Q: What is the target, and where does the binder sit?

A: It is an asparaginase/glutaminase C-terminal domain-containing protein from a Chloroflexota bacterium. The binder, a 120-residue nanobody, is modelled against its N-terminal strand, a helical surface and its C-terminal end.

Q: Here is the target sequence: MSNHDTLPRVDIVYAYGGSDRLLIDAVRENRSDGMVMSGFGSGTFPPIMLEAGSDSIKEGMAVVLASRSTAGRIVSTPKTSKLGFVVADNLHPQKARILLMLSLTLTSDVVVIQEFFDEF

And the starting nanobody: QVQLQESGGGSVQAGGSLRLSCVASGSIDGILLTDWYRQAPGKQRELVAGIDSAGITQYGDFVKGRFTISRDNAKNTVYLQMDSLKPEDTAVYYCAAVVEEPDGRTTLYWGHGTQVTVSS

Co-folded model of the target and the binder:
């Protein structure tokens, strides 16, 4: 085995007041291997960002929902699960990015990736 | 480049203890996270524990408080203290480092591994 591997590319996109889908679409068009979408402190996302994230998933990208709040949690809902999102629970977006990078070296299966995020 | 060298593996009876060491050398300024992984014959490699640059630690669920990861910055060494060892802990243990390179890429570096064997 070589002594190193370049990790899959994972980008972070933050939600803020007035967020649109421009940055998410750019990540998808750049063909990043994954994306972390960081929601509001309440754990919610603008609907237009979730729509853009779903489009990225349909094109084969792994997409993780996270929160930058130390007190916030992102929990799976029927809607996010049906769309194929992974939820990072209480991981900060930077840590979620690293975990996704590592997860993608092992699998592309969203169910298995979610299991990694449930454990860590 | 980063080089990682594990040591401290060996054979021990169930219930015993071992301390693994991972010494990092080379261009270590960019290390974001140092992890221990393990791989038993016929099984997939699994994450055991990790410690980030801020000293925040994480553990796989199977650890159940039996292992402790720590770091000595003066020696560029990360330790894995393994207590209450069980035969199912038998594996090759690998040190790995997630490094942000000067060009913005993220690289996963590996050590060569150290064998841990736990007899019943």
């Amino acid at each position: 085995m070589s002594n190193h591997d370049t990790l899959p590319r994972v980008d972070i996109v933050y939600a803020y007041g007035g967020s649109d889908r421009l940055l998410i679409d750019a990540v998808r068009e750049n063909r990043s291997d994954g994306m972390v979408m960081s929601g509001f402190g309440s754990g919610t996302f603008p609907p237009i960002m979730l729509e853009a994230g779903s489009d990225s998933i349909k094109e084969g990208m792994a997409v993780v929902l996270a929160s930058r709040s130390t007190a916030g949690r992102i929990v799976s809902t029927p809607k996010t699960s049906k769309l194929g999102f992974v939820v990072a629970d209480n991981l900060h977006p930077q840590k979620a990015r690293i975990l996704l990078m590592l997860s993608l070296t092992l699998t592309s299966d969203v169910v298995v990736i979610q299991e990694f995020f449930d454990e860590f | 480049q980063v080089q990682l060298q594990e040591s401290g593996g060996g054979s021990v009876q169930a219930g015993g203890s071992l301390r693994l060491s991972c010494v990092a050398s080379g261009s270590i300024d960019g290390i974001l996270l140092t992890d221990w992984y393990r791989q038993a014959p016929g099984k997939q490699r699994e994450l055991v524990a990790g410690i980030d640059s801020a000293g925040i630690t994480q553990y796989g669920d199977f650890v159940k408080g039996r292992f402790t990861i720590s770091r000595d910055n003066a020696k560029n060494t990360v330790y894995l203290q393994m207590d209450s060892l069980k035969p199912e802990d038998t594996a090759v243990y690998y040190c790995a480092a997630v490094v942000e390179e000067p060009d913005g890429r993220t690289t996963l570096y590996w050590g060569h591994g150290t064998q841990v064997t736990v007899s019943s």

How are replacements judged?

A: Structures and outcomes alike come from computational predictions of the interface, not from measurements. Residues are numbered sequentially along each chain, without an antibody scheme.

Q: Say whether L108I, in CDR3, raises predicted binding.

A: It doesn't; it lowers it. L108 makes a backbone hydrogen bond with target D5 and rests against target L7, whereas the variant cannot be placed reliably. Isoleucine branches closer to the backbone and may fit poorly here.

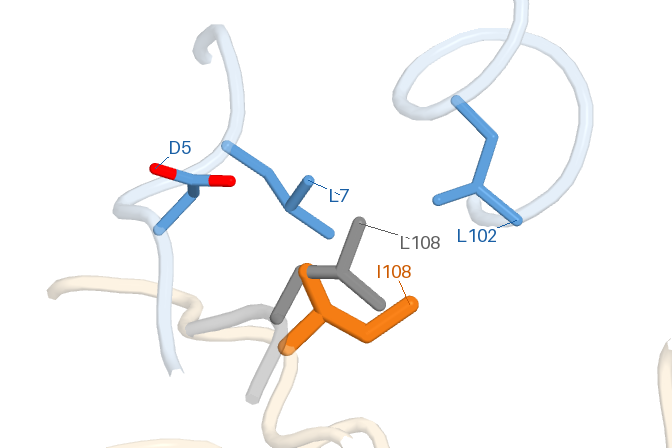
L108I is shown with the old side chain gray, the new one orange, and target D5, L7 and L102 blue. The close-ups each come from a single predicted structure, whose polar contacts are dashed; only those that persist from model to model count as bonds in the text.

Q: True or false: Q58W, in CDR2, weakens predicted binding.

A: True, and by a lot. Q58 lies against target F120 and hydrogen-bonds to its backbone. With tryptophan no dependable pose emerges, perhaps because the double ring is too bulky.

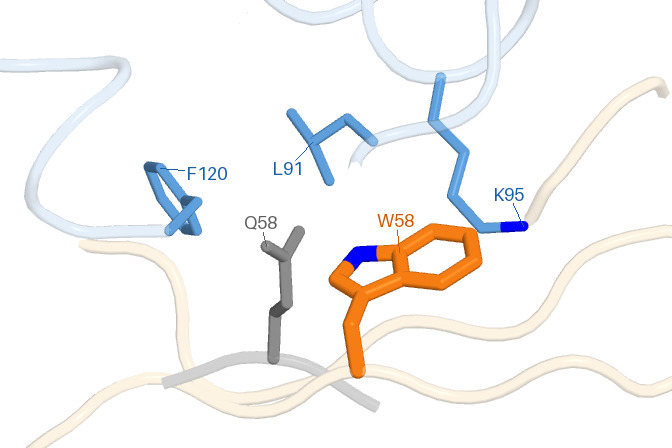
Q58W is shown with target L91, K95 and F120.

Q: Is Q58M predicted to improve on the parent sequence, the best design so far?

A: Yes, an improvement, and it is carried forward. Methionine gives up the hydrogen bond but stays against target F120. A flexible, nonpolar side chain probably suits that aromatic ring better than an amide does.

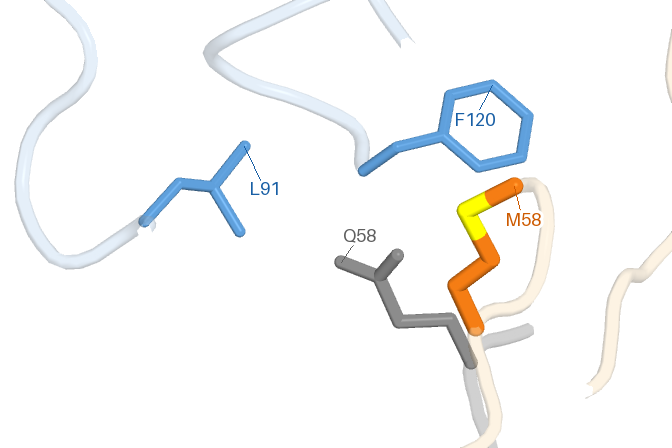
Q58M is shown with target L91 and F120.

Q: Say whether D52Y, in CDR2, raises predicted binding.

A: It does, greatly, and joins the parent sequence. Aspartate forms a salt bridge with target K95, while tyrosine lies against both K95 and I98. Covering lysine's hydrocarbon stem and the nearby isoleucine may be worth more than the charge pair.

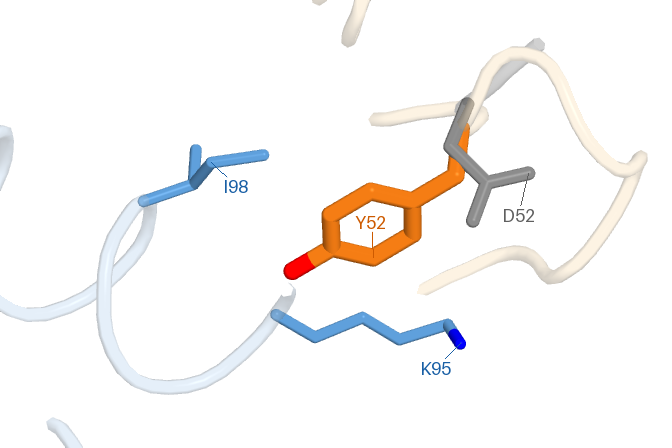
D52Y is shown with target K95 and I98.

Q: True or false: E100M, in CDR3, weakens predicted binding.

A: True, severely. E100 forms a salt bridge with target R97, which neutral methionine cannot do. The variant has no reliable pose, suggesting that this pairing helps anchor the loop.

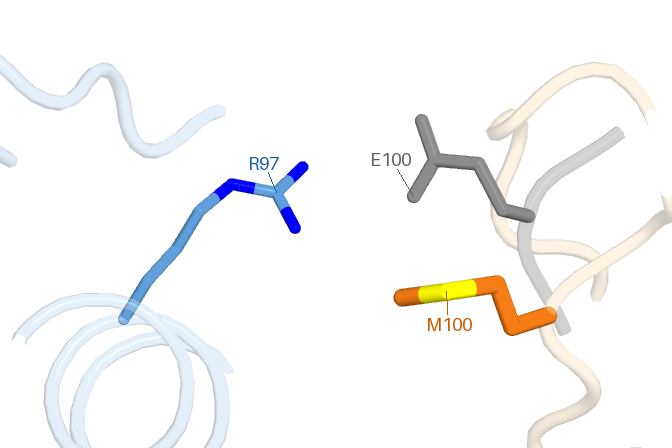
E100M is shown with target R97.

Q: Is R105K, in CDR3, predicted to beat the parent sequence?

A: No, roughly equal. Arginine only grazes target T6 and lysine finds no steady contact, so little seems to be at stake. R105 stays.

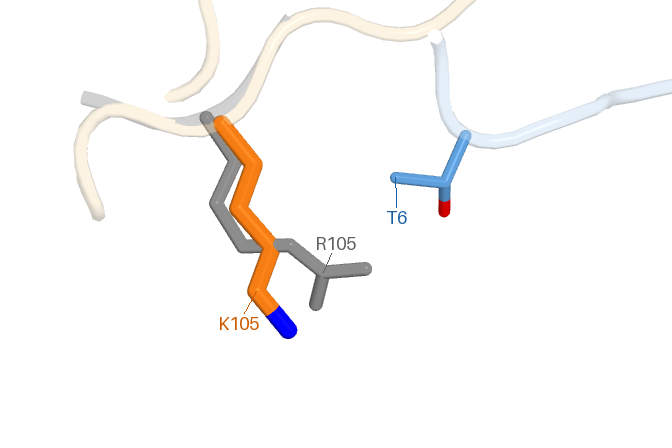
R105K is shown with target T6.

Q: Say whether L108Q raises predicted binding.

A: It doesn't; modelled binding is flat. In this parent, leucine touches target L7 and L102. Glutamine loses L102 but keeps L7 and the backbone bond to target D5, which may matter more.

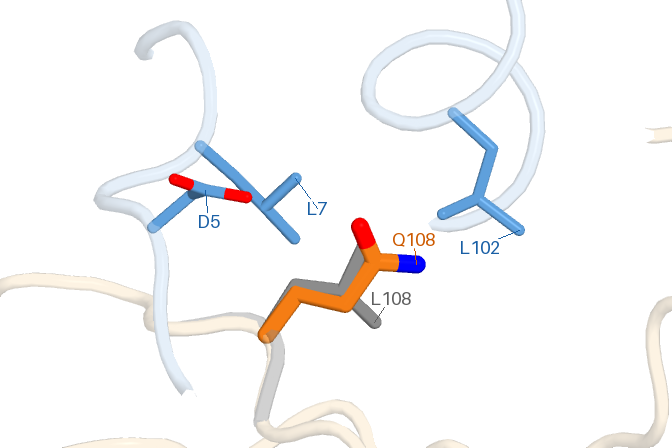
L108Q is shown with target D5, L7 and L102.

Q: True or false: M58F weakens predicted binding.

A: False; it barely shifts. Both side chains offer target F120 a nonpolar surface, and the ring brings no evident advantage. M58 stays.

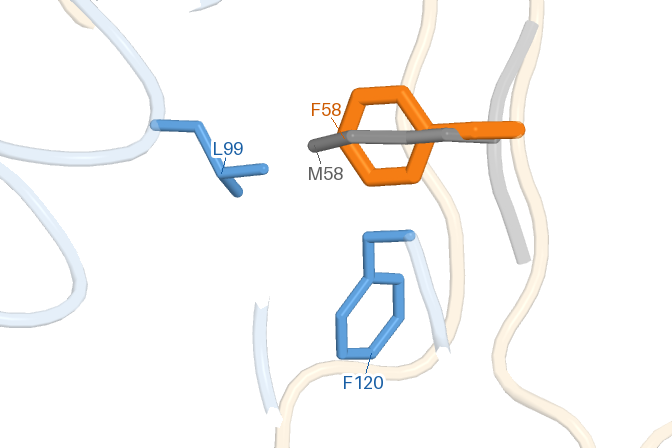
M58F is shown with target L99 and F120.

Q: Is R105I a predicted improvement?

A: No, about level. Isoleucine, like arginine, just brushes target T6, so the positive charge appears dispensable.

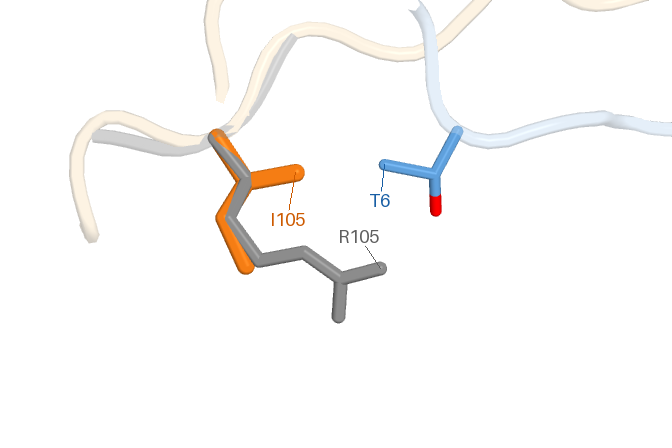
R105I is shown with target T6.

Q: Say whether Y52F raises predicted binding.

A: It doesn't; it lowers it sharply. The nanobody adopts a different pose, with its residue 52 leaving target K95 and I98 for L102, L106, F116 and F120. Tyrosine's hydroxyl may favor the original placement over this greasier patch, though the contacts don't show how.

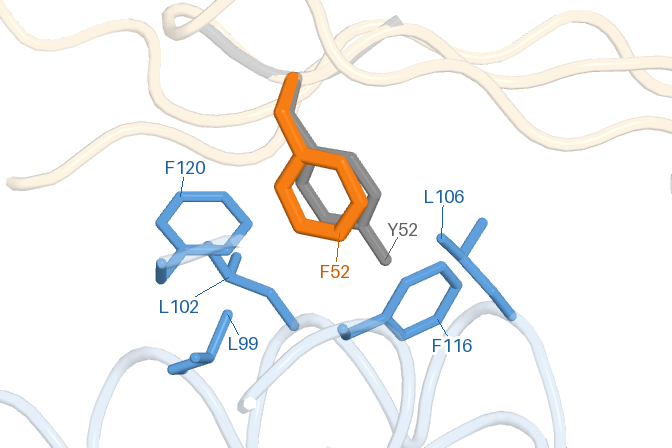
Y52F is shown with the old binder laid onto the new pose, beside target L99, L102, L106, F116 and F120.

Q: True or false: A54D, in CDR2, weakens predicted binding.

A: False, it strengthens it, and D54 enters the parent sequence. Alanine has no steady contact, whereas aspartate forms a salt bridge with target K95. That lysine now has both a charge partner and the ring of binder Y52, which plausibly explains the gain.

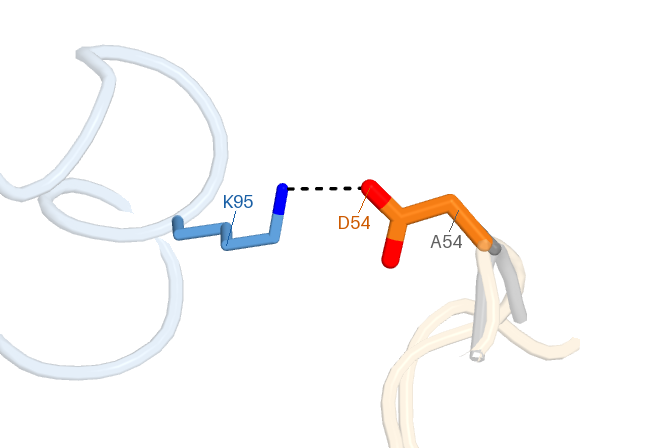
A54D is shown with target K95.

Q: Is T107Y, in CDR3, predicted to improve on this parent sequence?

A: No, roughly equal. Tyrosine keeps threonine's contact with target H4 and adds target T6, but the extra contact brings no clear benefit.

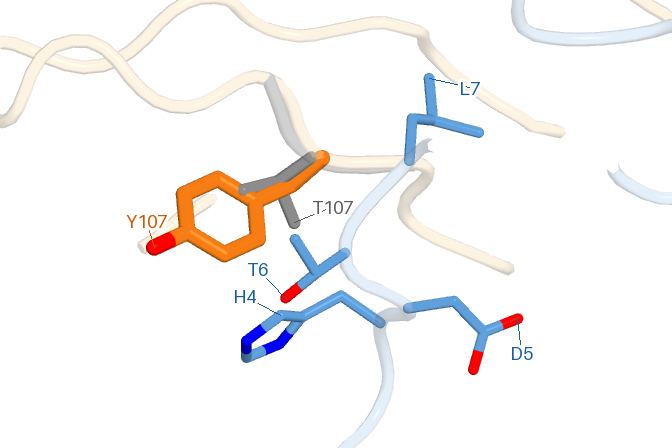
T107Y is shown with target H4, D5, T6 and L7.

Q: Say whether L108Q raises predicted binding with binder D54 in place.

A: It doesn't; the result is flat, as in the earlier round. Glutamine again loses target L102 while holding L7 and the backbone bond to D5.

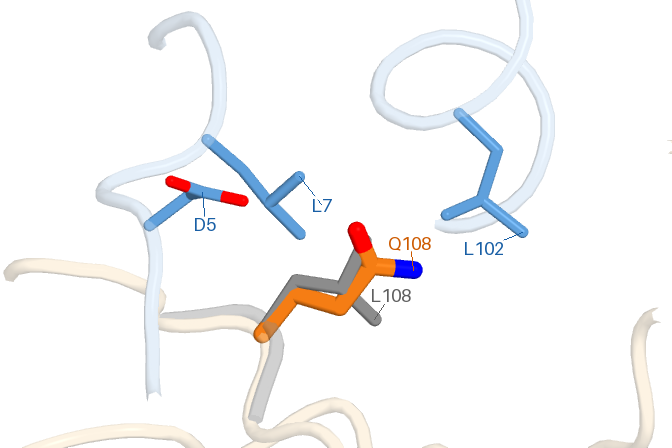
L108Q is shown with target D5, L7 and L102.

Q: True or false: L108R weakens predicted binding.

A: False; it hardly moves. Arginine keeps the backbone bond and the contact with target L7, and also lies against target D5, forming a salt bridge. However, it loses target L102, and binder V98 loses target I98, so gains and losses may cancel.

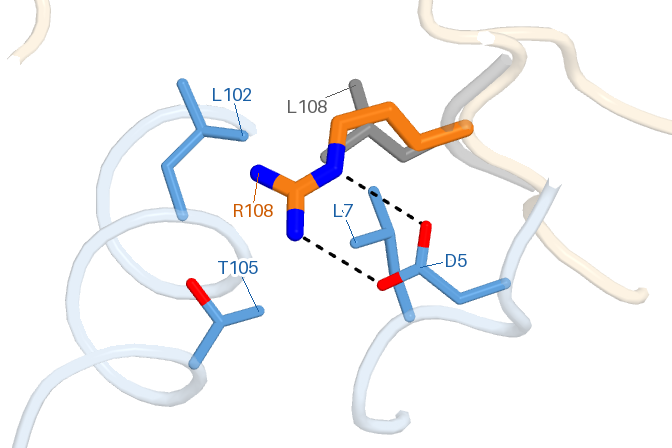
L108R is shown with target D5, L7, L102 and T105.

Q: Is T107V expected to outdo the parent sequence?

A: No, much the same. Valine is shaped like threonine and likewise rests on target H4, suggesting that the hydroxyl contributes little.

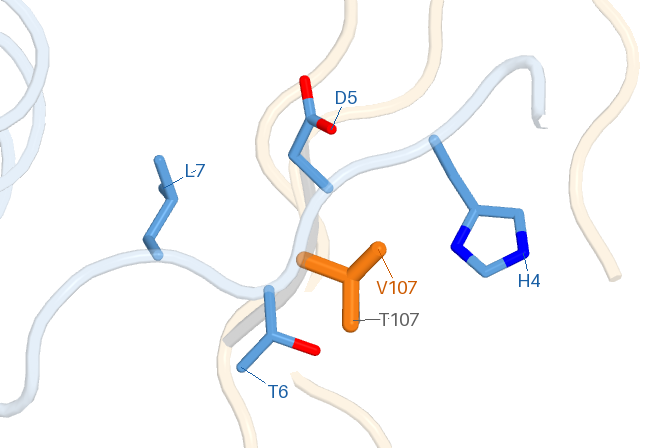
T107V is shown with target H4, D5, T6 and L7.

Q: Say whether L108K raises predicted binding.

A: It doesn't; it stays level. Lysine preserves the backbone bond to target D5 and the contacts with L7 and L102, its hydrocarbon stem presumably standing in for leucine.

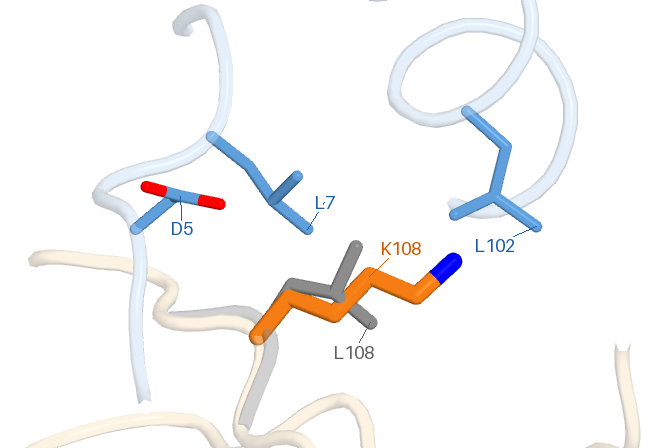
L108K is shown with target D5, L7 and L102.

Q: True or false: Y59V, in CDR2, weakens predicted binding.

A: False; it barely changes. Either residue only skims target E119 and F120, so the ring seems to add little to the interface.

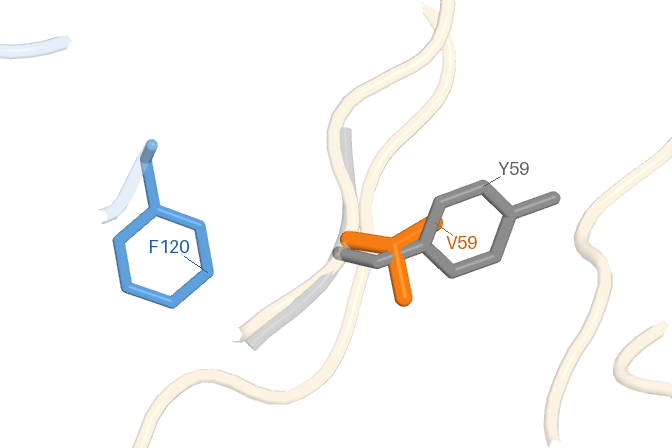
Y59V is shown with target F120.

Q: Is Y52E predicted to improve on the parent sequence?

A: No, a step backward. Glutamate still touches target K95 but loses target I98, as does binder L32. Target K95 gains contact with binder M58, but loses binder I56 and the salt bridge from binder D54. The tyrosine ring may therefore help organize its neighbors' contacts too.

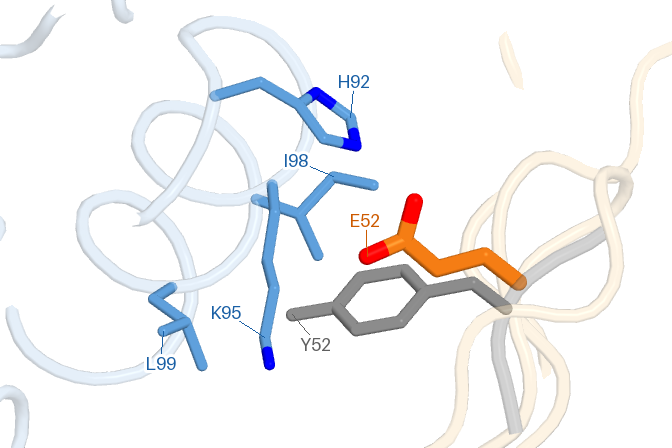
Y52E is shown with target H92, K95, I98 and L99.

Q: Say whether T106D, in CDR3, raises predicted binding.

A: It doesn't; computed binding is flat. Aspartate keeps the backbone bond to target L7 and the packing against L7 and M101. A hydrogen bond to target R97 becomes a salt bridge, and binder V98 gains target L102. The cost of stripping water from the new charge may offset these additions.

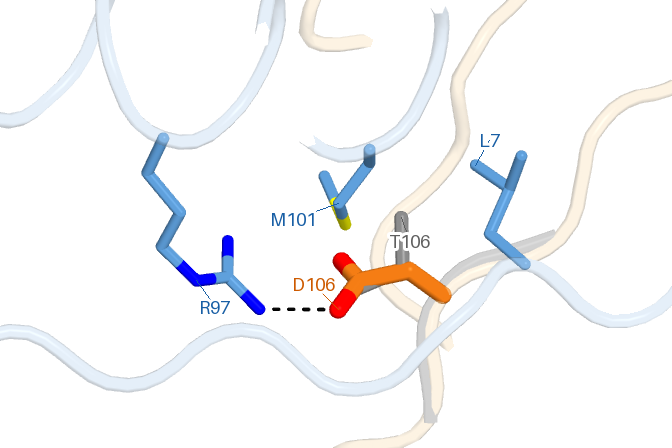
T106D is shown with target L7, R97 and M101.

Q: Which design ranks best overall?

A: Q58M/D52Y/A54D, which is predicted to bind far better than the start.

Its sequence is: QVQLQESGGGSVQAGGSLRLSCVASGSIDGILLTDWYRQAPGKQRELVAGIYSDGITMYGDFVKGRFTISRDNAKNTVYLQMDSLKPEDTAVYYCAAVVEEPDGRTTLYWGHGTQVTVSS

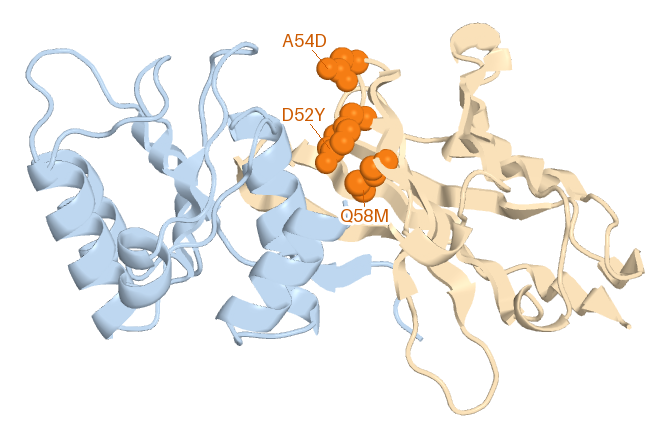
The whole complex is shown with the target pale blue, the binder pale orange and the Q58M/D52Y/A54D side chains as orange spheres.

Q: What does this target want from a binder?

A: In CDR2, the predictions favor tyrosine at 52 against target K95 and I98, aspartate at 54 to pair with that lysine, and methionine or phenylalanine at 58 against target F120.

In CDR3, they favor keeping glutamate at 100, a potential partner for target R97, and the backbone bonds from 106 and 108 to the target's N-terminal strand, a pairing that binder W110 extends to target N3. Binder position 108 accepts leucine, glutamine, arginine or lysine, while 59, 105, 106 and 107 tolerate the replacements tried without gaining from them.

They disfavor phenylalanine or an acid at binder position 52, tryptophan at 58, methionine at 100 and, at least in the starting sequence, isoleucine at 108. An added salt bridge is no guarantee: the one predicted to help comes from a previously idle position and leaves the neighboring packing intact.